# Editing a nanobody against a DUF503 domain-containing protein

The target is a DUF503 domain-containing protein from Bacillota.

Target sequence: MIVYAECEYFIPTAHSLKEKRAVLQRMLTRTKQKYNVSIAEIDHQNTWQRVRLGIVTIASSREAADRELTNALHYLASNPQWEELNIWRDYV

Starting nanobody, numbered sequentially along the chain: QLQLVESGGGLVQAGGSMRLSCAASRNSDILFMGWHRQAPGKQRELVAKIFDDIIYYADSVKGRFTISRDNTKNTVYLQMNSLKVEDTAVYYCAAGVRGVTDAYWGQGTQVTVSS

Predicted starting complex, target first:
């Protein structure tokens, strides 16, 4: 069972692509270490203060996949370096 | 269920220092701990937060306040130096737990700074 989400964040303190990518890469690495998910930036790659992530997980049941995805999304939202703009879920 | 117990508030003169403590009832699965404050007639605002190894401070307290964590005691501290009258507020400890979307909150502790 596969569950997918997209989420969008604003980084108010990023004043260069280098600063944005430092925040982003840290969060991508930490999320993959803590949760059974695949995650990548899917839009806004050249915008300093915007991030759009695609995140997906697979598990033996829809409930287990949705739980893991929800936990990963909660972790991402807890980062004080960015502000959550939107979250969209599919297959939930 | 996580319980947060705050201590250390009280009355202090402007320019003085005070240290707040917040002990969590358990140490597992805590994603962040931090401090918020609410002055009379104002909205609650984030003051300082520890998320993994990232430390955040509101602009109004940078250089004066220091947040730290003692993982062996599941306790977060807020050292407040160079206190100003405008720092007067009820200070609340907050924590996020893995797998729970709502934050846990302490009961609050009053900090009053007199001139």
């Amino acid at each position: 069972m596969i569950v997918y989400a997209e989420c969008e964040y604003f980084i108010p303190t990023a004043h260069s692509l280098k600063e944005k990518r430092a925040v982003l890469q840290r969060m991508l690495t930490r999320t993959k270490q803590k949760y059974n998910v695949s995650i990548a930036e899917i839009d806004h790659q050249n915008t300093w203060q915007r991030v759009r992530l695609g995140i997906v997980t697979i598990a033996s049941s829809r409930e287990a996949a949705d739980r893991e995805l929800t936990n990963a999304l909660h972790y991402l939202a807890s980062n004080p370096q960015w502000e959550e703009l939107n979250i969209w879920r599919d297959y939930v | 269920q996580l319980q947060l117990v705050e201590s250390g508030g009280g009355l202090v003169q402007a320019g003085g220092s005070m240290r707040l403590s917040c002990a969590a009832s358990r140490n597992s699965d805590i994603l962040f701990m931090g401090w918020h404050r609410q002055a009379p007639g104002k909205q609650r605002e984030l003051v300082a937060k520890i998320f993994d190894d990232i430390i955040y401070y509101a602009d109004s307290v940078k250089g004066r306040f220091t947040i730290s964590r003692d993982n062996t005691k599941n306790t977060v501290y807020l050292q407040m130096n160079s206190l100003k009258v405008e720092d007067t507020a009820v200070y609340y400890c907050a924590a996020g737990v893995r797998g729970v979307t709502d934050a846990y909150w302490g009961q609050g502790t009053q900090v009053t700074v007199s001139s």

All structures and binding effects described here are computed, not measured.

## D52Q+V97H+T101N

The design D52Q+V97H+T101N is predicted to destabilize the complex relative to the starting nanobody, which remains the baseline. In the binder's CDR2, D52 forms a salt bridge with target R30 and a hydrogen bond with target Y75. In CDR3, V97 and T101 only graze target H74, with T101 also near target T70. The edited binder cannot be placed reliably, so its contacts are unknown. Losing the negative charge at 52 is one plausible cause.

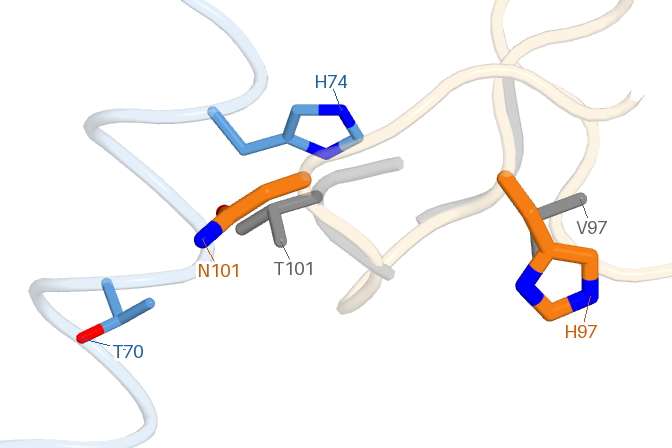
Binder edits T101N and V97H overlaid on the baseline pose near target T70 and H74, with old side chains gray, new ones orange and target residues blue. Throughout, dashed lines are the polar contacts of just the one model drawn; the text follows the consensus of the predictions, so the two can differ.

## F51H+V97L+V100N

F51H+V97L+V100N is also predicted to destabilize the complex, and is dropped. Binder F51 nestles among target M27, Y75, S78, N79 and P80, while binder V100 hydrogen-bonds through its backbone to target H74. No dependable pose emerges after the edits. The smaller, more polar histidine may suit the partly hydrophobic surroundings of 51 poorly, although the CDR3 edits could contribute.

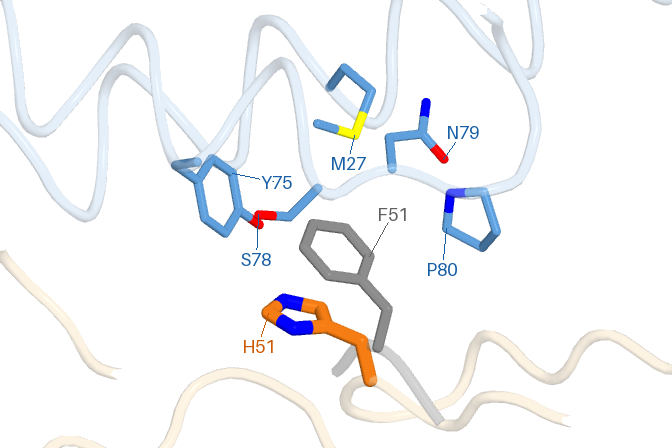
F51H overlaid on the baseline pose among target M27, Y75, S78, N79 and P80.

## Y56E

On its own, Y56E is predicted to destabilize the complex, so tyrosine stays. This CDR2 residue rests against target P80, and aromatic rings generally pair well with proline. The glutamate's placement is uncertain, but it probably offers too little nonpolar surface to replace the ring.

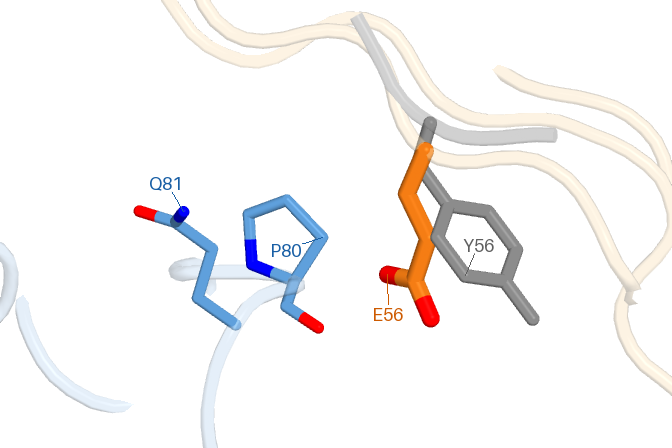
Y56E beside target P80 and Q81.

## F32W

The CDR1 edit F32W is predicted to stabilize the complex, and this design becomes the baseline. Binder F32 lies against target S78, whereas W32 only brushes it in this model. Tryptophan keeps the position aromatic and enlarges it, but the contacts do not explain the gain.

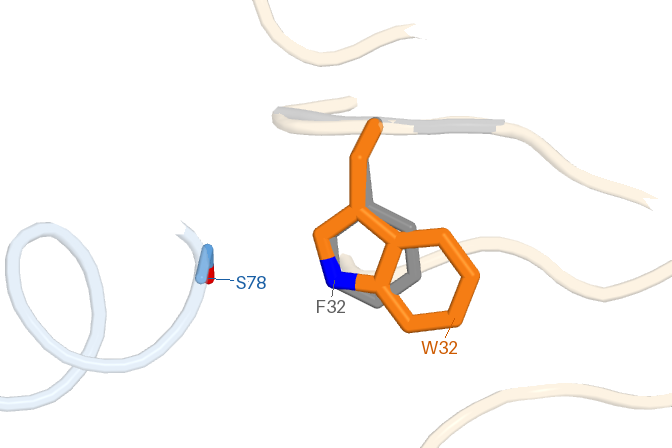
F32W beside target S78.

## V100T

With V100T, the predicted stability of the complex is essentially unchanged, and the baseline keeps valine. Both residues hydrogen-bond to target H74 through the binder's backbone, which may be why a side chain of similar shape is tolerated. Neighboring binder T101 settles against target H74, with no evident benefit.

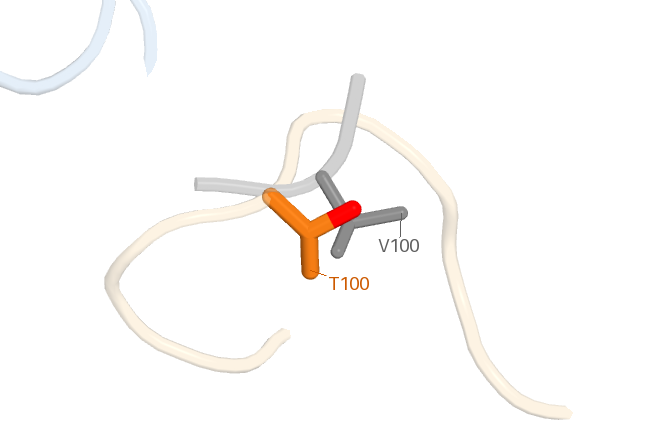
V100T, with no target residue close enough to be drawn.

## F51I+D52S+D53P

Together, F51I+D52S+D53P are predicted to destabilize the complex greatly, and none is kept. In the baseline, binder F51 covers the patch around target Y75 and P80, binder D52 and D53 form salt bridges with target R30, and D52 hydrogen-bonds to target Y75. The new design has no trustworthy pose. Removing the ring and both charges probably undermines this region, and proline may also distort the loop.

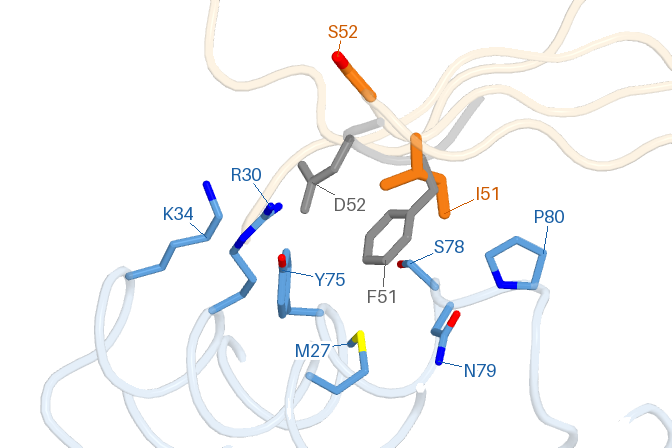
F51I and D52S overlaid on the baseline pose near target M27, R30, Y75 and P80.

## D52E+D53Q+I54H

A large destabilization is predicted for D52E+D53Q+I54H, so the baseline stands. These edits alter the binder's acidic pair facing target R30, along with binder I54, which contacts target R26, P80 and Q81. Position 52 keeps its charge, 53 loses it, and 54 becomes more polar. With simultaneous edits and no reliable structure, the loss cannot be assigned to any one of them.

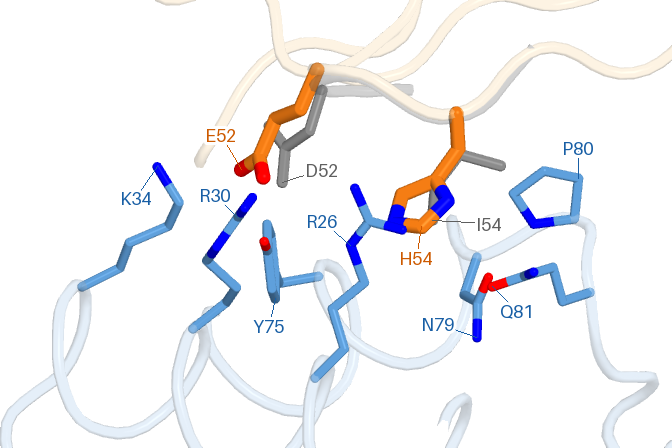
I54H and D52E overlaid on the baseline pose near target R26, R30, K34, Y75, P80 and Q81.

## W32H+R98M+T101D

W32H+R98M+T101D is predicted to destabilize the complex and is set aside. Binder R98 hydrogen-bonds to the backbone of target K34 and leans on target Y35, while binder W32 and T101 lightly touch target S78 and H74, respectively. The new contacts are uncertain. Methionine lacks arginine's side-chain hydrogen-bond donors, histidine shrinks the ring at 32, and aspartate adds a charge, so any of these could matter.

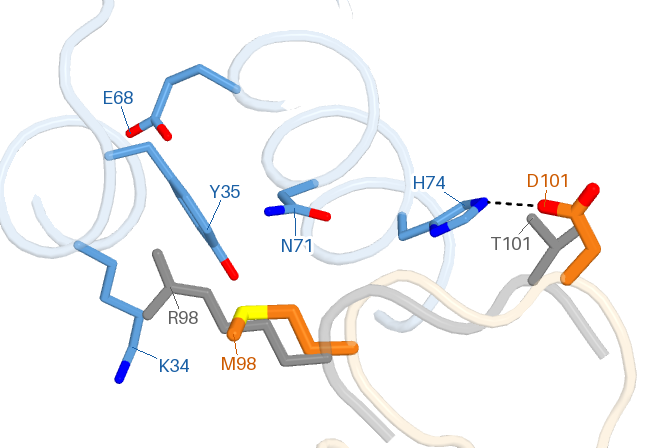
R98M and T101D with target K34, Y35, E68, N71 and H74.

## L31M+F51I+D53K

The combination L31M+F51I+D53K is predicted to destabilize the complex severely, leaving the baseline as it is. Binder L31 and F51 both sit against target Y75, and binder D53 pairs with target R30. The edited binder finds no convincing pose. Lysine at 53 would be expected to repel that arginine, and isoleucine at 51 lacks the broad face of a phenyl ring.

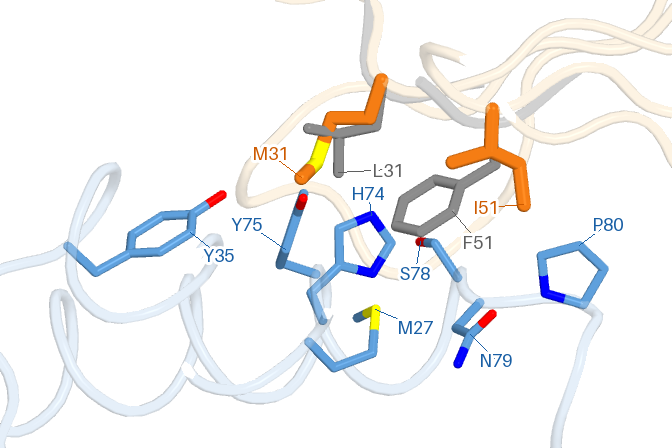
F51I and L31M overlaid on the baseline pose near target M27, Y35, H74, Y75 and P80.

## D52E

Alone, D52E is predicted to stabilize the complex greatly, and it joins F32W in the baseline. Binder E52 retains aspartate's salt bridge with target R30 and hydrogen bond with target Y75. It also gains a salt bridge with target K34 and lies snugly against that same tyrosine.

Glutamate is longer by one methylene group, which probably lets the same charge reach both basic residues, a turn apart on the target helix. The result also suggests that the loss with D52E+D53Q+I54H comes from the accompanying edits or from their combination with E52.

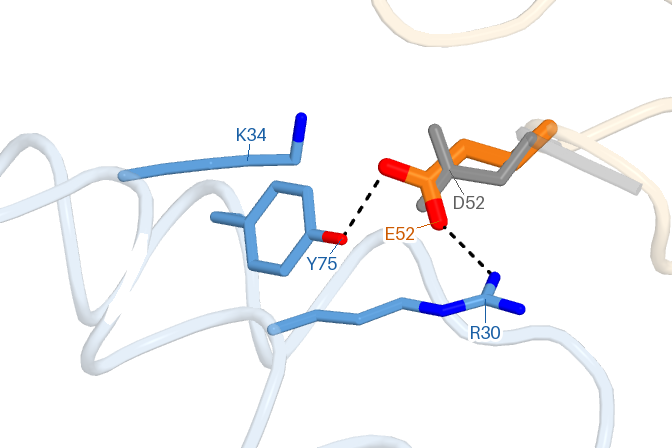
D52E with target R30, K34 and Y75.

## W32I

W32I is predicted to destabilize the complex sharply, so tryptophan is retained. In the current baseline, binder W32 sits firmly against target S78, while the isoleucine design cannot be positioned with confidence. A short, branched side chain may fail to cover the surface that a large, flat ring does, which fits the earlier preference for tryptophan over phenylalanine.

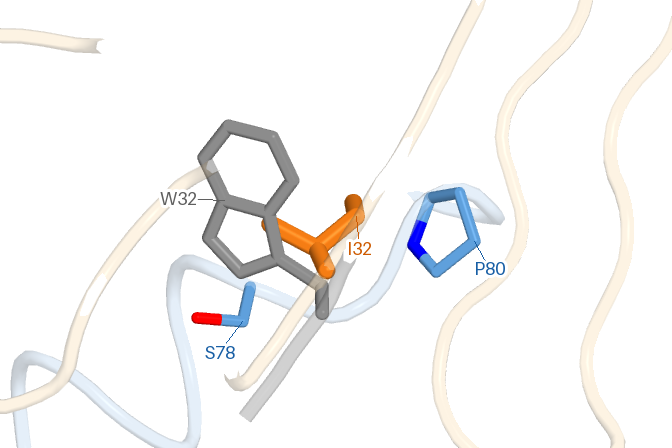
W32I near target S78 and P80.

## T101S

T101S is predicted neither to stabilize nor to destabilize the complex appreciably, and is not adopted. Threonine and serine both make only glancing contact with target H74, so the methyl group that distinguishes them seems to contribute little.

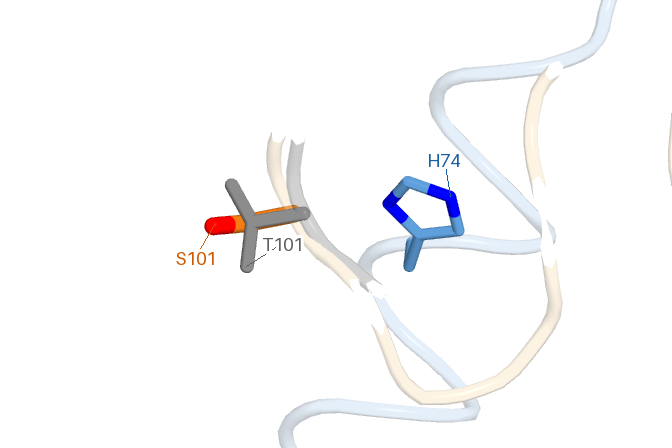
T101S beside target H74.

## F51R

For F51R, the prediction is a strongly destabilized complex, and phenylalanine stays. Its ring contacts target M27, Y75, S78, N79 and P80, whereas arginine yields no reliable arrangement. This single edit isolates position 51. The likely explanation is that the site favors a hydrophobic ring and does not repay the cost of burying a charge.

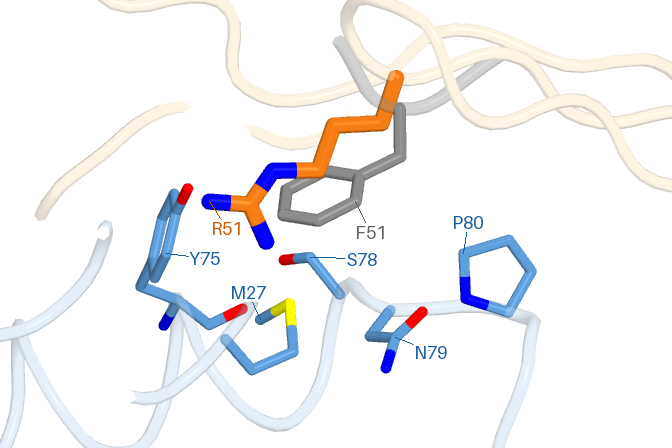
F51R overlaid on the baseline pose among target M27, Y75, S78, N79 and P80.

## F51K+D53I+G99S

F51K+D53I+G99S is likewise predicted to destabilize the complex greatly and is discarded. It puts a positive charge in place of the binder's F51 ring and removes the D53 carboxylate that pairs with target R30. Binder G99 only skims target N71 and H74. The new pose is unresolved, but the result for F51R makes lysine at 51 a reasonable suspect.

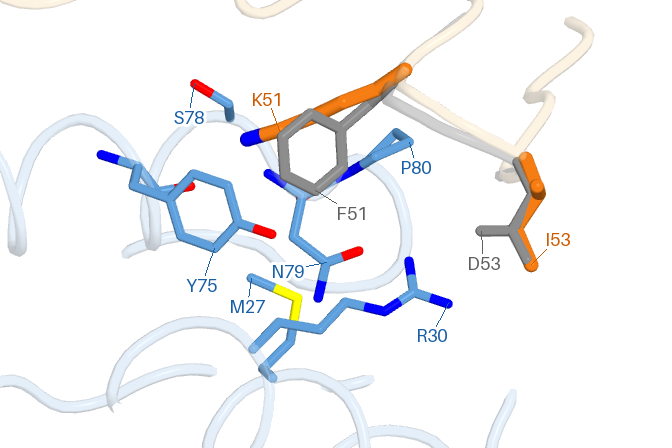
F51K and D53I overlaid on the baseline pose near target M27, R30, Y75 and P80.

## R98T+G99S+T101N

In CDR3, R98T+G99S+T101N is predicted to stabilize the complex, and all three edits enter the baseline. Binder R98 rests on target Y35, whereas T98 contacts target N71 and hydrogen-bonds through its backbone to target H74. Binder V100 loses its own backbone bond to that histidine. Binder N101 meets target H74 more closely than threonine does, and S99, like glycine, stays at the fringe of target N71 and H74.

The loop appears to fit this target helix in a different way, though no single edit can take the credit. G99S and T101N each also occur in an earlier design predicted to be less stable, which shows how little a combined result says about its parts.

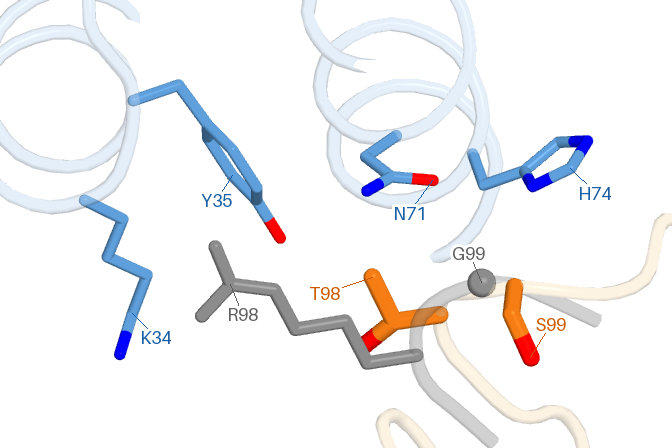
R98T and G99S with target K34, Y35, N71 and H74.

## F51R+E52W+Y56M

A large loss of stability is predicted for F51R+E52W+Y56M, and the baseline holds. Besides repeating F51R, the design removes the binder's charge facing target R30 and K34 and its Y56 ring against target P80. No credible pose results. F51R might account for much of the loss, so this says little about the other edits individually.

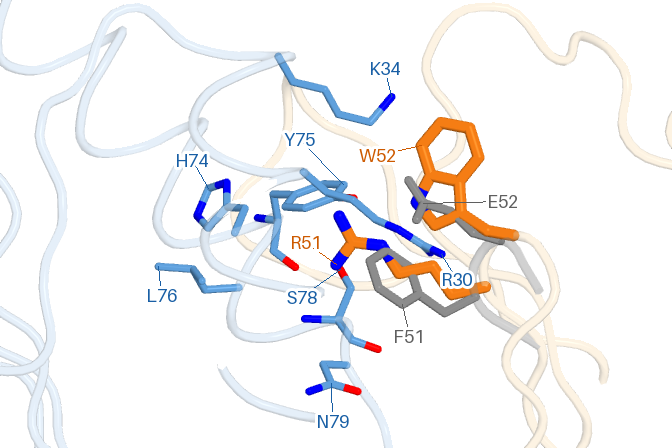
F51R and E52W overlaid on the baseline pose near target R30, K34, Y75 and S78.

## L31E

L31E is predicted to destabilize the complex greatly, so leucine remains. Binder L31 lies against target H74 and Y75. Glutamate keeps the Y75 contact and gains hydrogen bonds to target Y35 and S78, but the packing against H74 disappears, as does the salt bridge between binder E52 and target K34. The new hydrogen bonds apparently cannot offset these losses and the likely cost of drawing a carboxylate out of water.

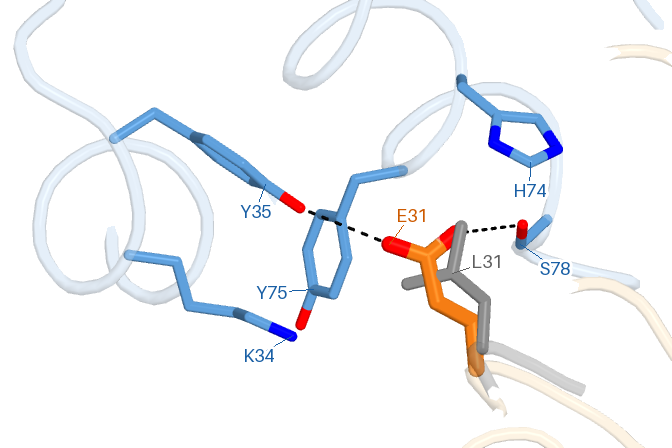
L31E with target K34, Y35, H74, Y75 and S78.

## E52Q

The edit E52Q is predicted to destabilize the complex and is not carried forward. Glutamine preserves the packing and hydrogen bond with target Y75, but the salt bridges with target R30 and K34 give way to a hydrogen bond with R30. Because the side chains are nearly the same size, the comparison suggests that charge matters here as well as reach.

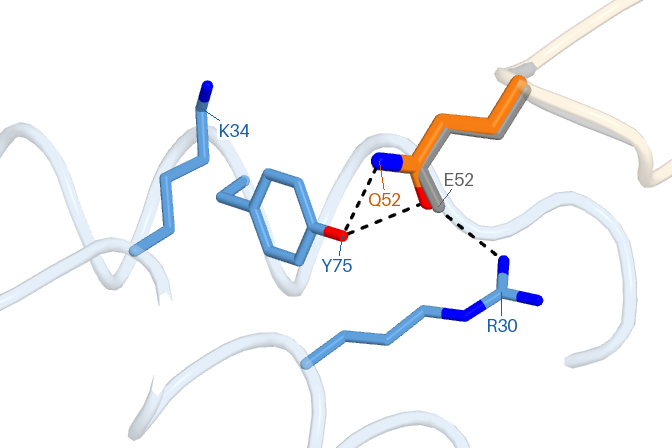
E52Q with target R30, K34 and Y75.

## F32W+D52E+R98T+G99S+T101N

The best design overall carries F32W+D52E+R98T+G99S+T101N. It is predicted to form a far more stable complex than the starting nanobody, and its interface is modelled with confidence.

Final sequence: QLQLVESGGGLVQAGGSMRLSCAASRNSDILWMGWHRQAPGKQRELVAKIFEDIIYYADSVKGRFTISRDNTKNTVYLQMNSLKVEDTAVYYCAAGVTSVNDAYWGQGTQVTVSS

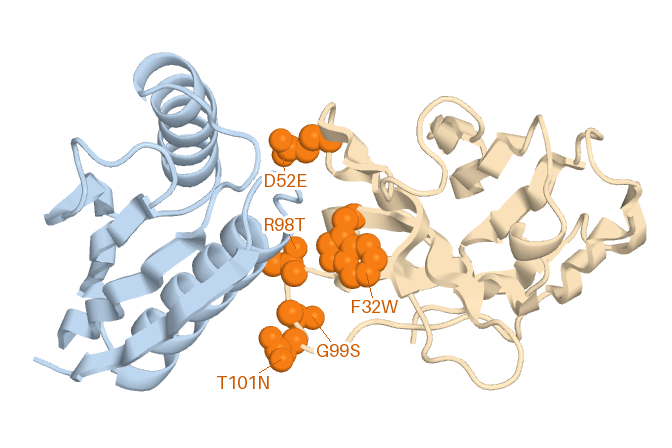
The whole final complex, with the target pale blue, the binder pale orange and side chains that differ from the start as orange spheres.

## What this target wants from a binder

The predictions favor a CDR2 that combines aromatic packing with negative charge. Binder F51 covers target M27, Y75 and S78 through P80, and binder Y56 rests on target P80. At 52, glutamate is preferred to both the shorter aspartate and the neutral glutamine, apparently because it pairs with target R30 and K34 together. Binder D53 also pairs with target R30, and binder I54 contacts target P80 and Q81, though neither is edited alone. Binder K49, never varied, hydrogen-bonds to the backbone of target S78.

In CDR1, the predictions favor nonpolar leucine at 31 against target H74 and Y75, and a large aromatic at 32 beside target S78. CDR3 tolerates conservative edits at 100 and 101, and fares best with T98, S99 and N101 as a set, near target N71 and H74.

The edits to avoid, by these predictions, are a positive charge at binder position 51, glutamate at 31 or 56, isoleucine at 32 and loss of the charge at 52. Every design that replaces binder F51 or D53 is predicted to destabilize the complex, so both are best preserved.